A nanobody against the anti-anti-sigma factor of Carboxydocella

A surface that mixes hydrocarbon with charge poses a double problem: a binder has to cover the nonpolar groups without leaving nearby carboxylates and amides stripped of water and short of partners. The target here, the anti-anti-sigma factor of Carboxydocella, presents such a surface to a 120-residue nanobody.

Target sequence: MLQVEKERLGERALIKISGALDLGTADAFKQQLVPLLLGETEVVFNFCGVKFIDSTGMGAVLDFLEELTLLGVTVTGWEIGPTLFEILQLLGMVVPAENGWVLKATDKEIPLALVCRDQ

Starting nanobody: QVQLQESGGGLVQAGGSLRLSCAASGSSFIFIASGWYRQAPGKQRELLASIRSDGTTKYADSVKDRFTISRDNAKNTVYLQINSLKPEDTAVYYCNSLYLNSNGYLATYWGQGTQVTVSS

The predicted pose of the binder on its target:
């Protein structure tokens, strides 16, 4: 139901997440990600394959962003689909910036690297 | 399944006002948030105003002093009051609403749009 994969982007890692982010997968999301991030300093998250999300799944992602700071990992960008973008925009968490969009879901502003086409 | 129907558009003289409505039907889904967008020919769709289930509202700077978003919970209808209309406000206006569906997932729904045309 939830899949997490890591790919190498030069000195950064691309973490691909697909399936459902919900009450049943929130713990698995965190447990699968921590080992993949050990030794990484910069990552990009790709949520383009996430088809379903509930409030628990959204909360888990946002809480995990704070945990990444403790792990010494900098998120340099998010790649998200149009449905997640619309959700975040309506919640006031995605705002326009000079060169596109930024996520303001935490104390940090994270640039959006790509809005994926609906597949 | 939620269906959204916009209404209240039309032809209006500059300086005039319209009240746009976005009525939801078709389910007992839980309302989370809604927003009014517009798209003029050749331009990208832009968010003008949003309202959350707790009543919190936000506005784009370009419309902050002229537009007011509100919601009637009993009627499941979101309104956009648009005042002091200018020819540059001419566009198709869309509502988009965020709900928890019957499976507990977050989902967005778009209306079909309503045309607002402002003559000088």
């Amino acid at each position: 139901m939830l899949q997490v994969e890591k790919e190498r982007l030069g000195e950064r890692a691309l973490i691909k997440i697909s399936g459902a982010l919900d009450l049943g997968t929130a713990d698995a999301f965190k447990q699968q990600l921590v080992p993949l991030l050990l030794g990484e300093t910069e990552v990009v998250f790709n949520f383009c394959g996430v088809k379903f999300i509930d409030s628990t799944g959204m909360g888990a992602v946002l809480d995990f962003l704070e945990e990444l700071t403790l792990l010494g990992v900098t998120v340099t960008g998010w790649e998200i689909g149009p449905t997640l973008f619309e959700i975040l925009q309506l919640l006031g968490m995605v705002v326009p910036a000079e060169n596109g969009w930024v996520l303001k879901a935490t104390d940090k502003e994270i640039p959006l690297a790509l809005v994926c086409r609906d597949q | 399944q939620v269906q959204l129907q916009e209404s209240g558009g039309g032809l209006v003289q500059a300086g005039g006002s319209l009240r746009l409505s976005c009525a939801a039907s078709g389910s007992s889904f839980i309302f989370i948030a809604s927003g009014w967008y517009r798209q003029a020919p050749g331009k990208q769709r832009e968010l003008l105003a949003s309202i959350r289930s707790d009543g919190t509202t936000k506005y784009a700077d370009s419309v902050k002093d002229r537009f007011t978003i509100s919601r009637d919970n009993a009627k499941n209808t979101v309104y956009l009051q648009i005042n002091s209309l200018k020819p540059e406000d001419t566009a198709v206006y869309y509502c988009n609403s965020l709900y928890l569906n019957s499976n507990g997932y977050l989902a967005t729904y778009w209306g079909q749009g309503t045309q607002v045309t402002v003559s000088s």

All structures and binding changes described here come from computation, with no laboratory measurement. Residues are numbered sequentially along each chain, without an antibody numbering scheme.

The site has a helical part and a loop part. On the helical part, the starting binder lays Leu98 of CDR3 against target Ile87 and Leu91. Binder Thr108 and Trp110 hydrogen-bond to target Glu86, while framework Tyr37 hydrogen-bonds to target Gln89, which binder Leu47 also touches. On the loops, binder Tyr105 hydrogen-bonds to target Asp22, and binder Leu106 pairs its backbone with that of target Ile53.

(1) The first variant combines I32T in CDR1 with R52L in CDR2, and predicted binding is enhanced. Binder Arg52 only grazes target Leu90 and Leu91, whereas Leu52 settles against Leu91, plausibly a better match for that nonpolar side chain than a charged group. Residue 32 brushes Leu91 both before and after. The contacts point toward Leu52, but the swaps are not tested separately, and both are carried forward.

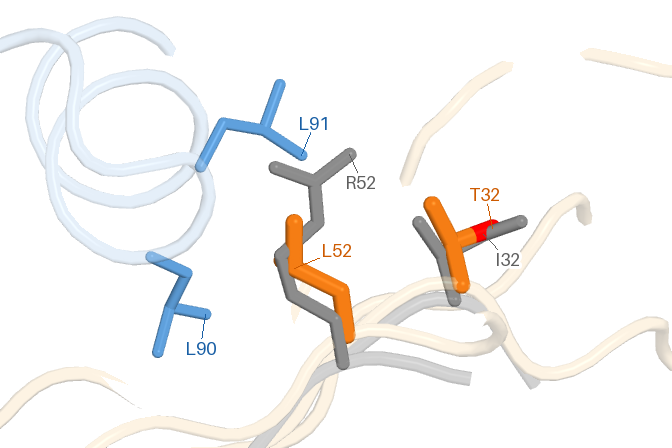
R52L and I32T beside target Leu90 and Leu91, with old side chains in gray, new ones in orange and target residues in blue. Only one of the repeated predictions is pictured each time, with dashes for its possible hydrogen bonds; only those that persist from model to model count as bonds in the text.

(2) For S50D in CDR2, the computed verdict is a greatly impaired binder. Binder Ser50 lies at the fringe of target Leu90, and with aspartate there the nanobody cannot be placed reliably. The likely cost is that of drawing a carboxylate out of water beside a leucine, which offers it no partner. Ser50 stays.

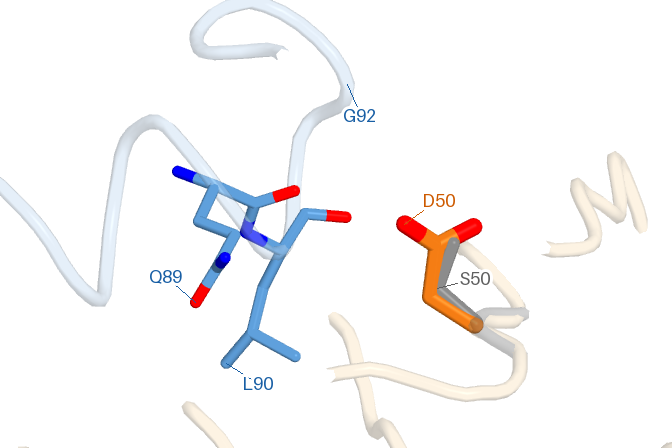
S50D, overlaid on the earlier design's pose, with target Gln89, Leu90 and Gly92.

(3) Against the best design so far, T32H with G35I, both in CDR1, is predicted to leave a far poorer binder. Thr32 and Gly35 make only glancing contact with target Leu91 and Leu90, respectively, and the variant has no dependable bound structure. Both swaps add bulk, so crowding is a reasonable guess, though either could be responsible. Neither is kept.

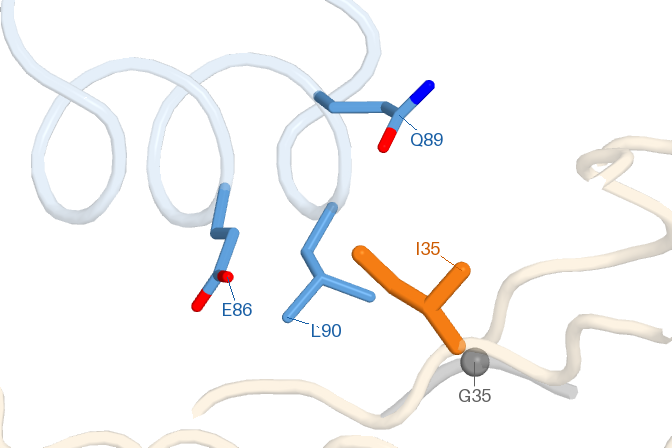
G35I, set on the earlier pose, with target Glu86, Gln89 and Leu90.

(4) The variant carrying A33H in CDR1 and T108K in CDR3 ranks far below the best design so far in predicted binding. Binder Ala33 rests on target Leu90, and Thr108 hydrogen-bonds to target Glu86; after the swaps, the binding geometry is uncertain. Lysine might seem a natural partner for glutamate, but it may fit poorly where a short hydroxyl side chain serves, or histidine may crowd Leu90. Both are dropped.

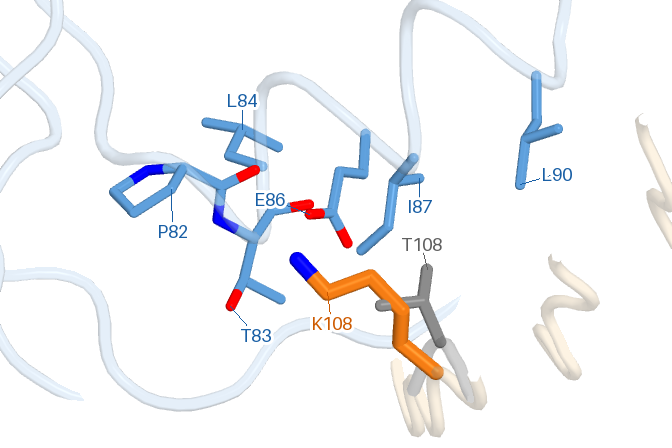
T108K, superimposed on the earlier pose, near target Thr83, Glu86, Ile87 and Leu90.

(5) L106F in CDR3 produces much tighter modelled binding. Binder Leu106 lies against target Ile53, Asp54 and Ile87. Phe106 preserves these contacts and the backbone hydrogen bond to Ile53, and also reaches target Ser55 and Met58. The broad ring appears to fill space that leucine leaves open, and methionine is generally a favorable neighbor for an aromatic group. The gain belongs to this single swap, which is carried forward.

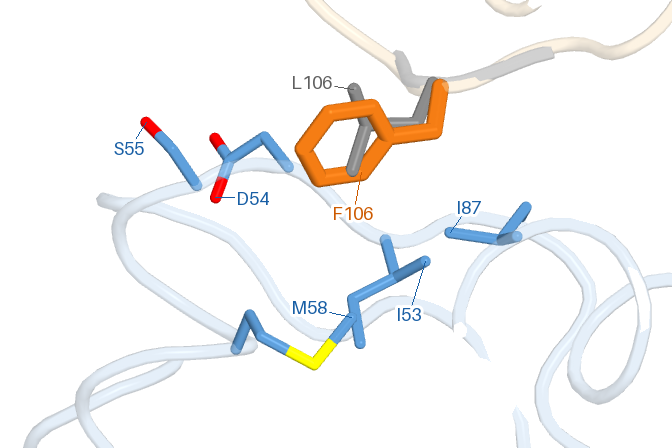
L106F among target Ile53, Asp54, Ser55, Met58 and Ile87.

(6) With N96Y and L98S in CDR3, expected binding goes down sharply. Binder Asn96 sits against target Leu90, and Leu98 covers target Ile87 and Leu91. The variant yields no trustworthy complex. Serine presumably withdraws nonpolar cover from the helix, while tyrosine may be too large for the place of asparagine. The pair is discarded.

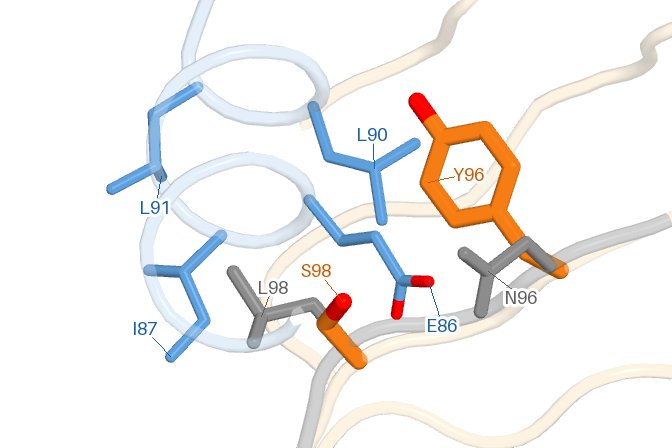
N96Y and L98S, placed on the earlier pose, with target Glu86, Ile87, Leu90 and Leu91.

(7) Here N96S is examined with T108F, and predicted binding is greatly diminished. Binder Ser96 scarcely reaches target Leu90, which Asn96 contacts well. Phe108 lies against target Glu86, Ile87 and Leu90 but cannot make threonine's hydrogen bond to Glu86, and the bond from binder Tyr37 to target Gln89 also disappears. The added nonpolar contact apparently fails to repay these losses, and neither swap is retained.

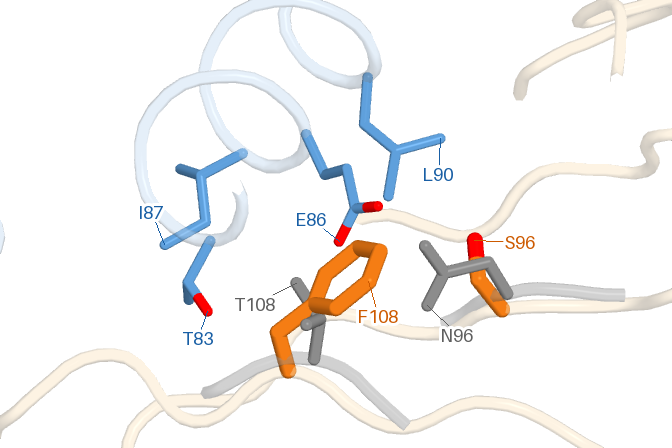
T108F and N96S with target Thr83, Glu86, Ile87 and Leu90.

(8) For T32I with F106K, the prediction is a severely impaired binder, and no bound arrangement is well defined. Ile32 merely restores the starting residue near target Leu91, so suspicion falls mainly on Lys106, which puts a flexible, charged chain where the ring meets target Ile53, Met58 and Ile87. Thr32 and Phe106 remain.

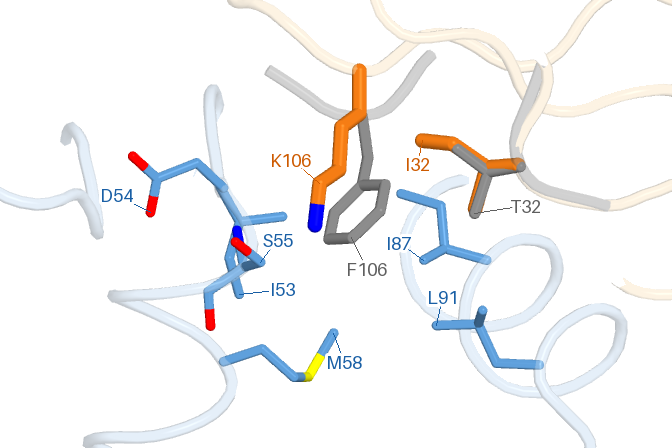
F106K and T32I, overlaid on the earlier pose, near target Ile53, Met58, Ile87 and Leu91.

(9) L52G together with N96R is predicted to make a much poorer binder than the best design so far. Binder Leu52 and Asn96 contact target Leu91 and Leu90, respectively, and without them the placement of the nanobody is doubtful. Glycine removes the side chain beside one leucine, and arginine brings bulk and charge to the other. Either could account for the loss, and both are set aside.

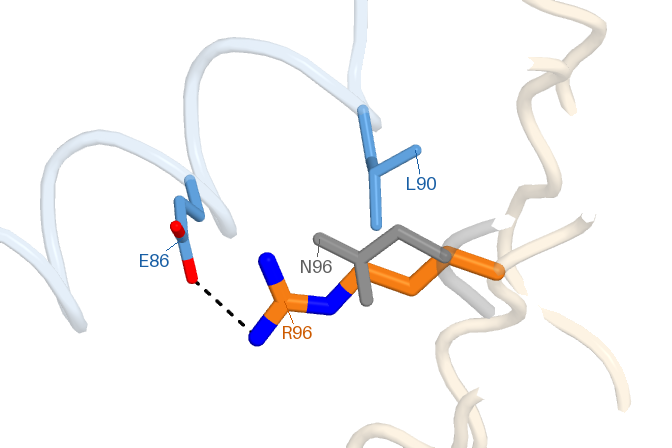
N96R with target Glu86 and Leu90.

(10) Compared with the best design so far, the L100A variant ranks far lower in computed binding. Neither leucine nor alanine at this CDR3 position touches the target consistently, so the contacts do not explain the result. The swap is not adopted at this step.

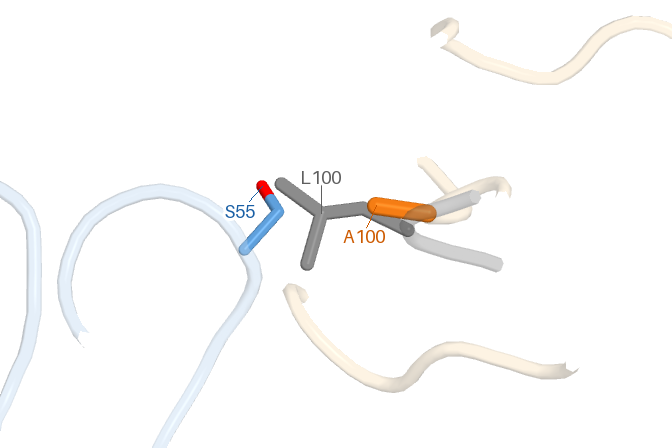
L100A near target Ser55, with the old binder laid onto the new pose.

(11) T32G produces much looser predicted binding. Binder Thr32 only skims target Leu91, which seems too little to explain why the variant lacks a reliable bound position. Threonine and the original isoleucine both branch at the beta carbon and may restrain CDR1 in a way that glycine cannot. Thr32 is kept.

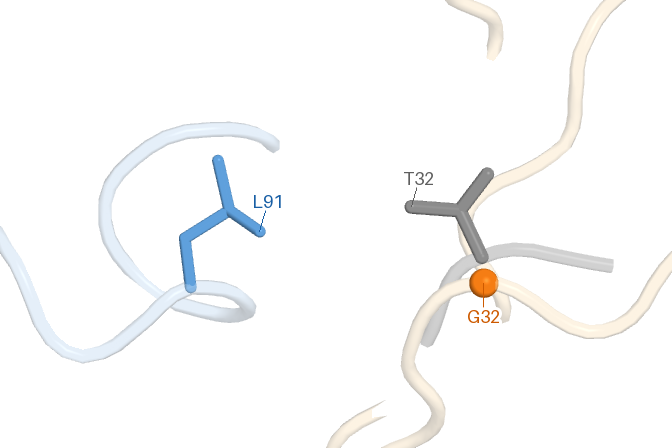
T32G beside target Leu91.

(12) When G35A accompanies F106N, modelled binding falls steeply, and the complex is poorly defined. Asparagine is small and polar, an unlikely substitute for a ring spanning target Ile53, Met58 and Ile87. Alanine also adds a methyl where binder Gly35 approaches target Leu90, so the loss cannot be assigned to one swap. Neither goes forward.

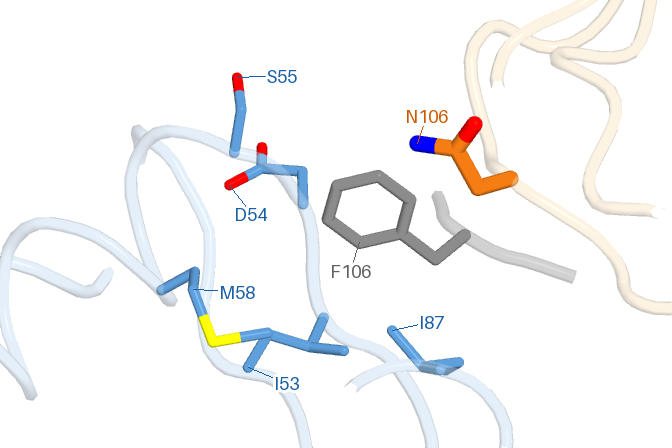
F106N, set on the earlier pose, with target Ile53, Asp54, Ser55, Met58 and Ile87.

(13) This variant joins S34D in CDR1 to L98Y, and expected binding is strongly diminished. Binder Ser34 lightly touches target Leu90, and Leu98 lies on target Ile87 and Leu91; the new contacts cannot be established. Asp34 may suffer the mismatch with Leu90 proposed for Asp50, and tyrosine may overfill the leucine's place. Both swaps are rejected.

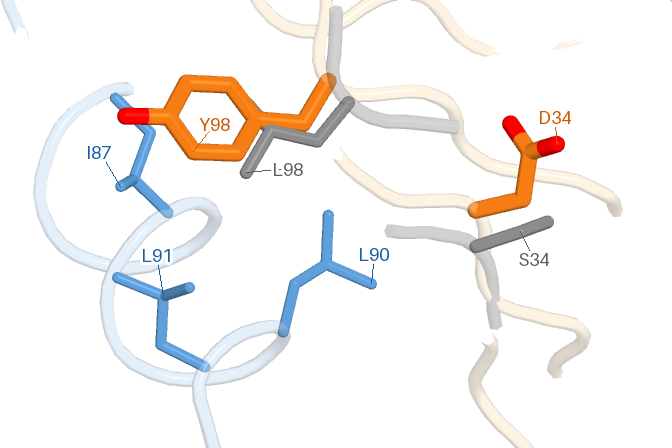
L98Y and S34D with target Ile87, Leu90 and Leu91.

(14) For F106M with T108N, the modelled verdict is a much weaker binder. Met106 holds the backbone bond to target Ile53 but loses packing against Ile53 and Met58, while Asn108 still hydrogen-bonds to target Glu86. Since these bonds survive, the missing ring is the likelier cause, although Asn108 may contribute. The best design so far stands.

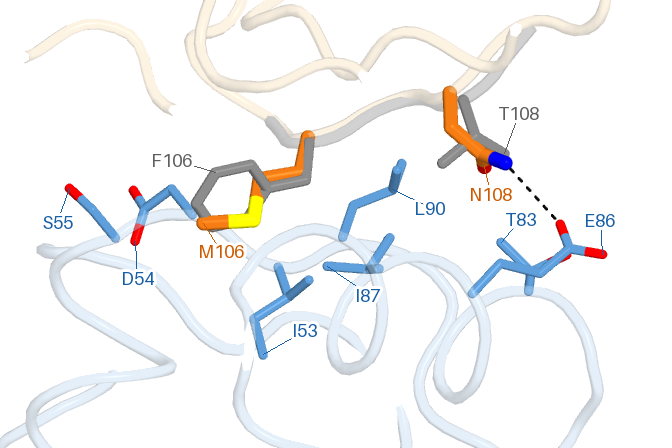
F106M and T108N near target Ile53, Asp54, Ser55, Glu86 and Ile87.

(15) Against the best design so far, L100A with N103R in CDR3 is predicted to give a better binder. Neither position has a persistent target contact before or after, though elsewhere binder Lys58 now meets target Gly92. Because L100A alone does much worse in the same background, Arg103 accounts for the reversal, perhaps through loop shape or longer-range electrostatics. Its effect without Ala100 is untested. Both swaps are carried forward.

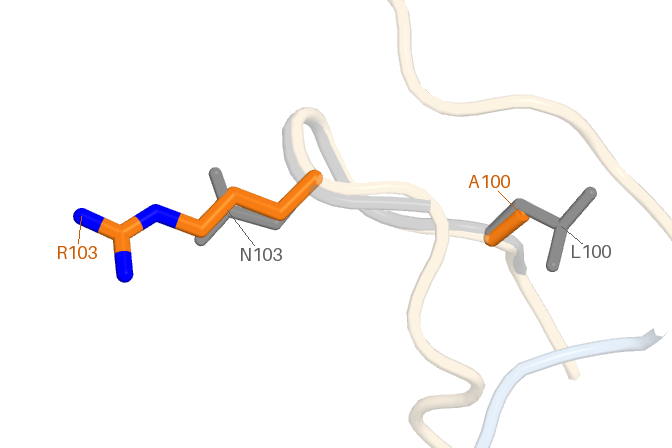
L100A and N103R, with no target residue close enough to be drawn.

(16) The variant combining Y105L with F106M ranks far lower in predicted binding than the best design so far. Binder Tyr105 hydrogen-bonds to target Asp22 and lies along Phe52, Ile53 and Asp54, whereas Leu105 touches only Phe52. Met106 keeps the backbone bond but misses target Ser55 and Met58, and binder Leu98 loses a contact with target Leu90. The aliphatic side chains seem unable to cover what the rings do, and neither is kept.

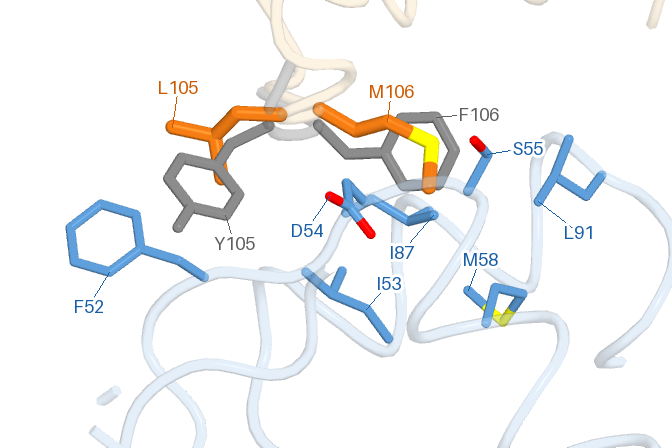
F106M and Y105L near target Phe52, Ile53, Asp54, Ser55, Met58 and Ile87.

The best design overall is variant 15, which carries I32T, R52L, L100A, N103R and L106F and is predicted to bind far better than the starting nanobody.

Final sequence: QVQLQESGGGLVQAGGSLRLSCAASGSSFIFTASGWYRQAPGKQRELLASILSDGTTKYADSVKDRFTISRDNAKNTVYLQINSLKPEDTAVYYCNSLYANSRGYFATYWGQGTQVTVSS

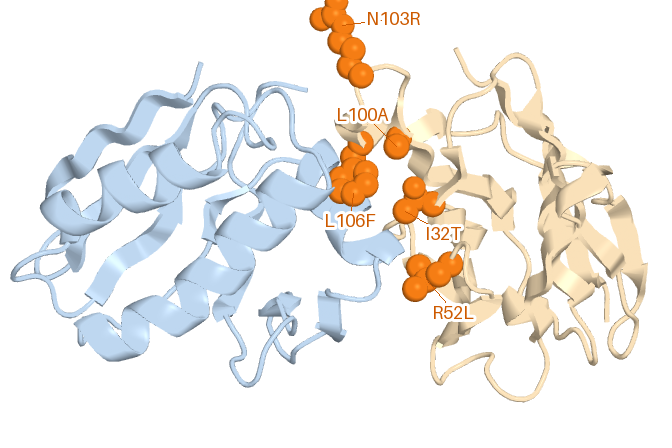
The final complex, with the target in pale blue, the binder in pale orange and the side chains that differ from the start as orange spheres.

For this target, the predictions favor neighboring aromatic residues in CDR3: Tyr105, hydrogen-bonded to target Asp22, and Phe106, paired with the backbone of target Ile53 and reaching Met58. They favor nonpolar cover for the target's Ile87, Leu90 and Leu91, supplied by binder Leu52 and Leu98, with compact Ala33 and Asn96 alongside. Around this patch, the preferred design keeps hydrogen bonds from binder Thr108 and Trp110 to target Glu86, from Tyr37 to target Gln89, and from Lys58 to the backbone of target Gly92.

The predictions disfavor aspartate at binder position 50, glycine at 32, and alanine at 100 unless Arg103 accompanies it. Less certainly, since the evidence comes from paired swaps, they argue against adding bulk or charge at binder positions 33 to 35 and 96, beside target Leu90, and against giving up the leucines at 52 and 98, the threonine at 108, or the rings at 105 and 106.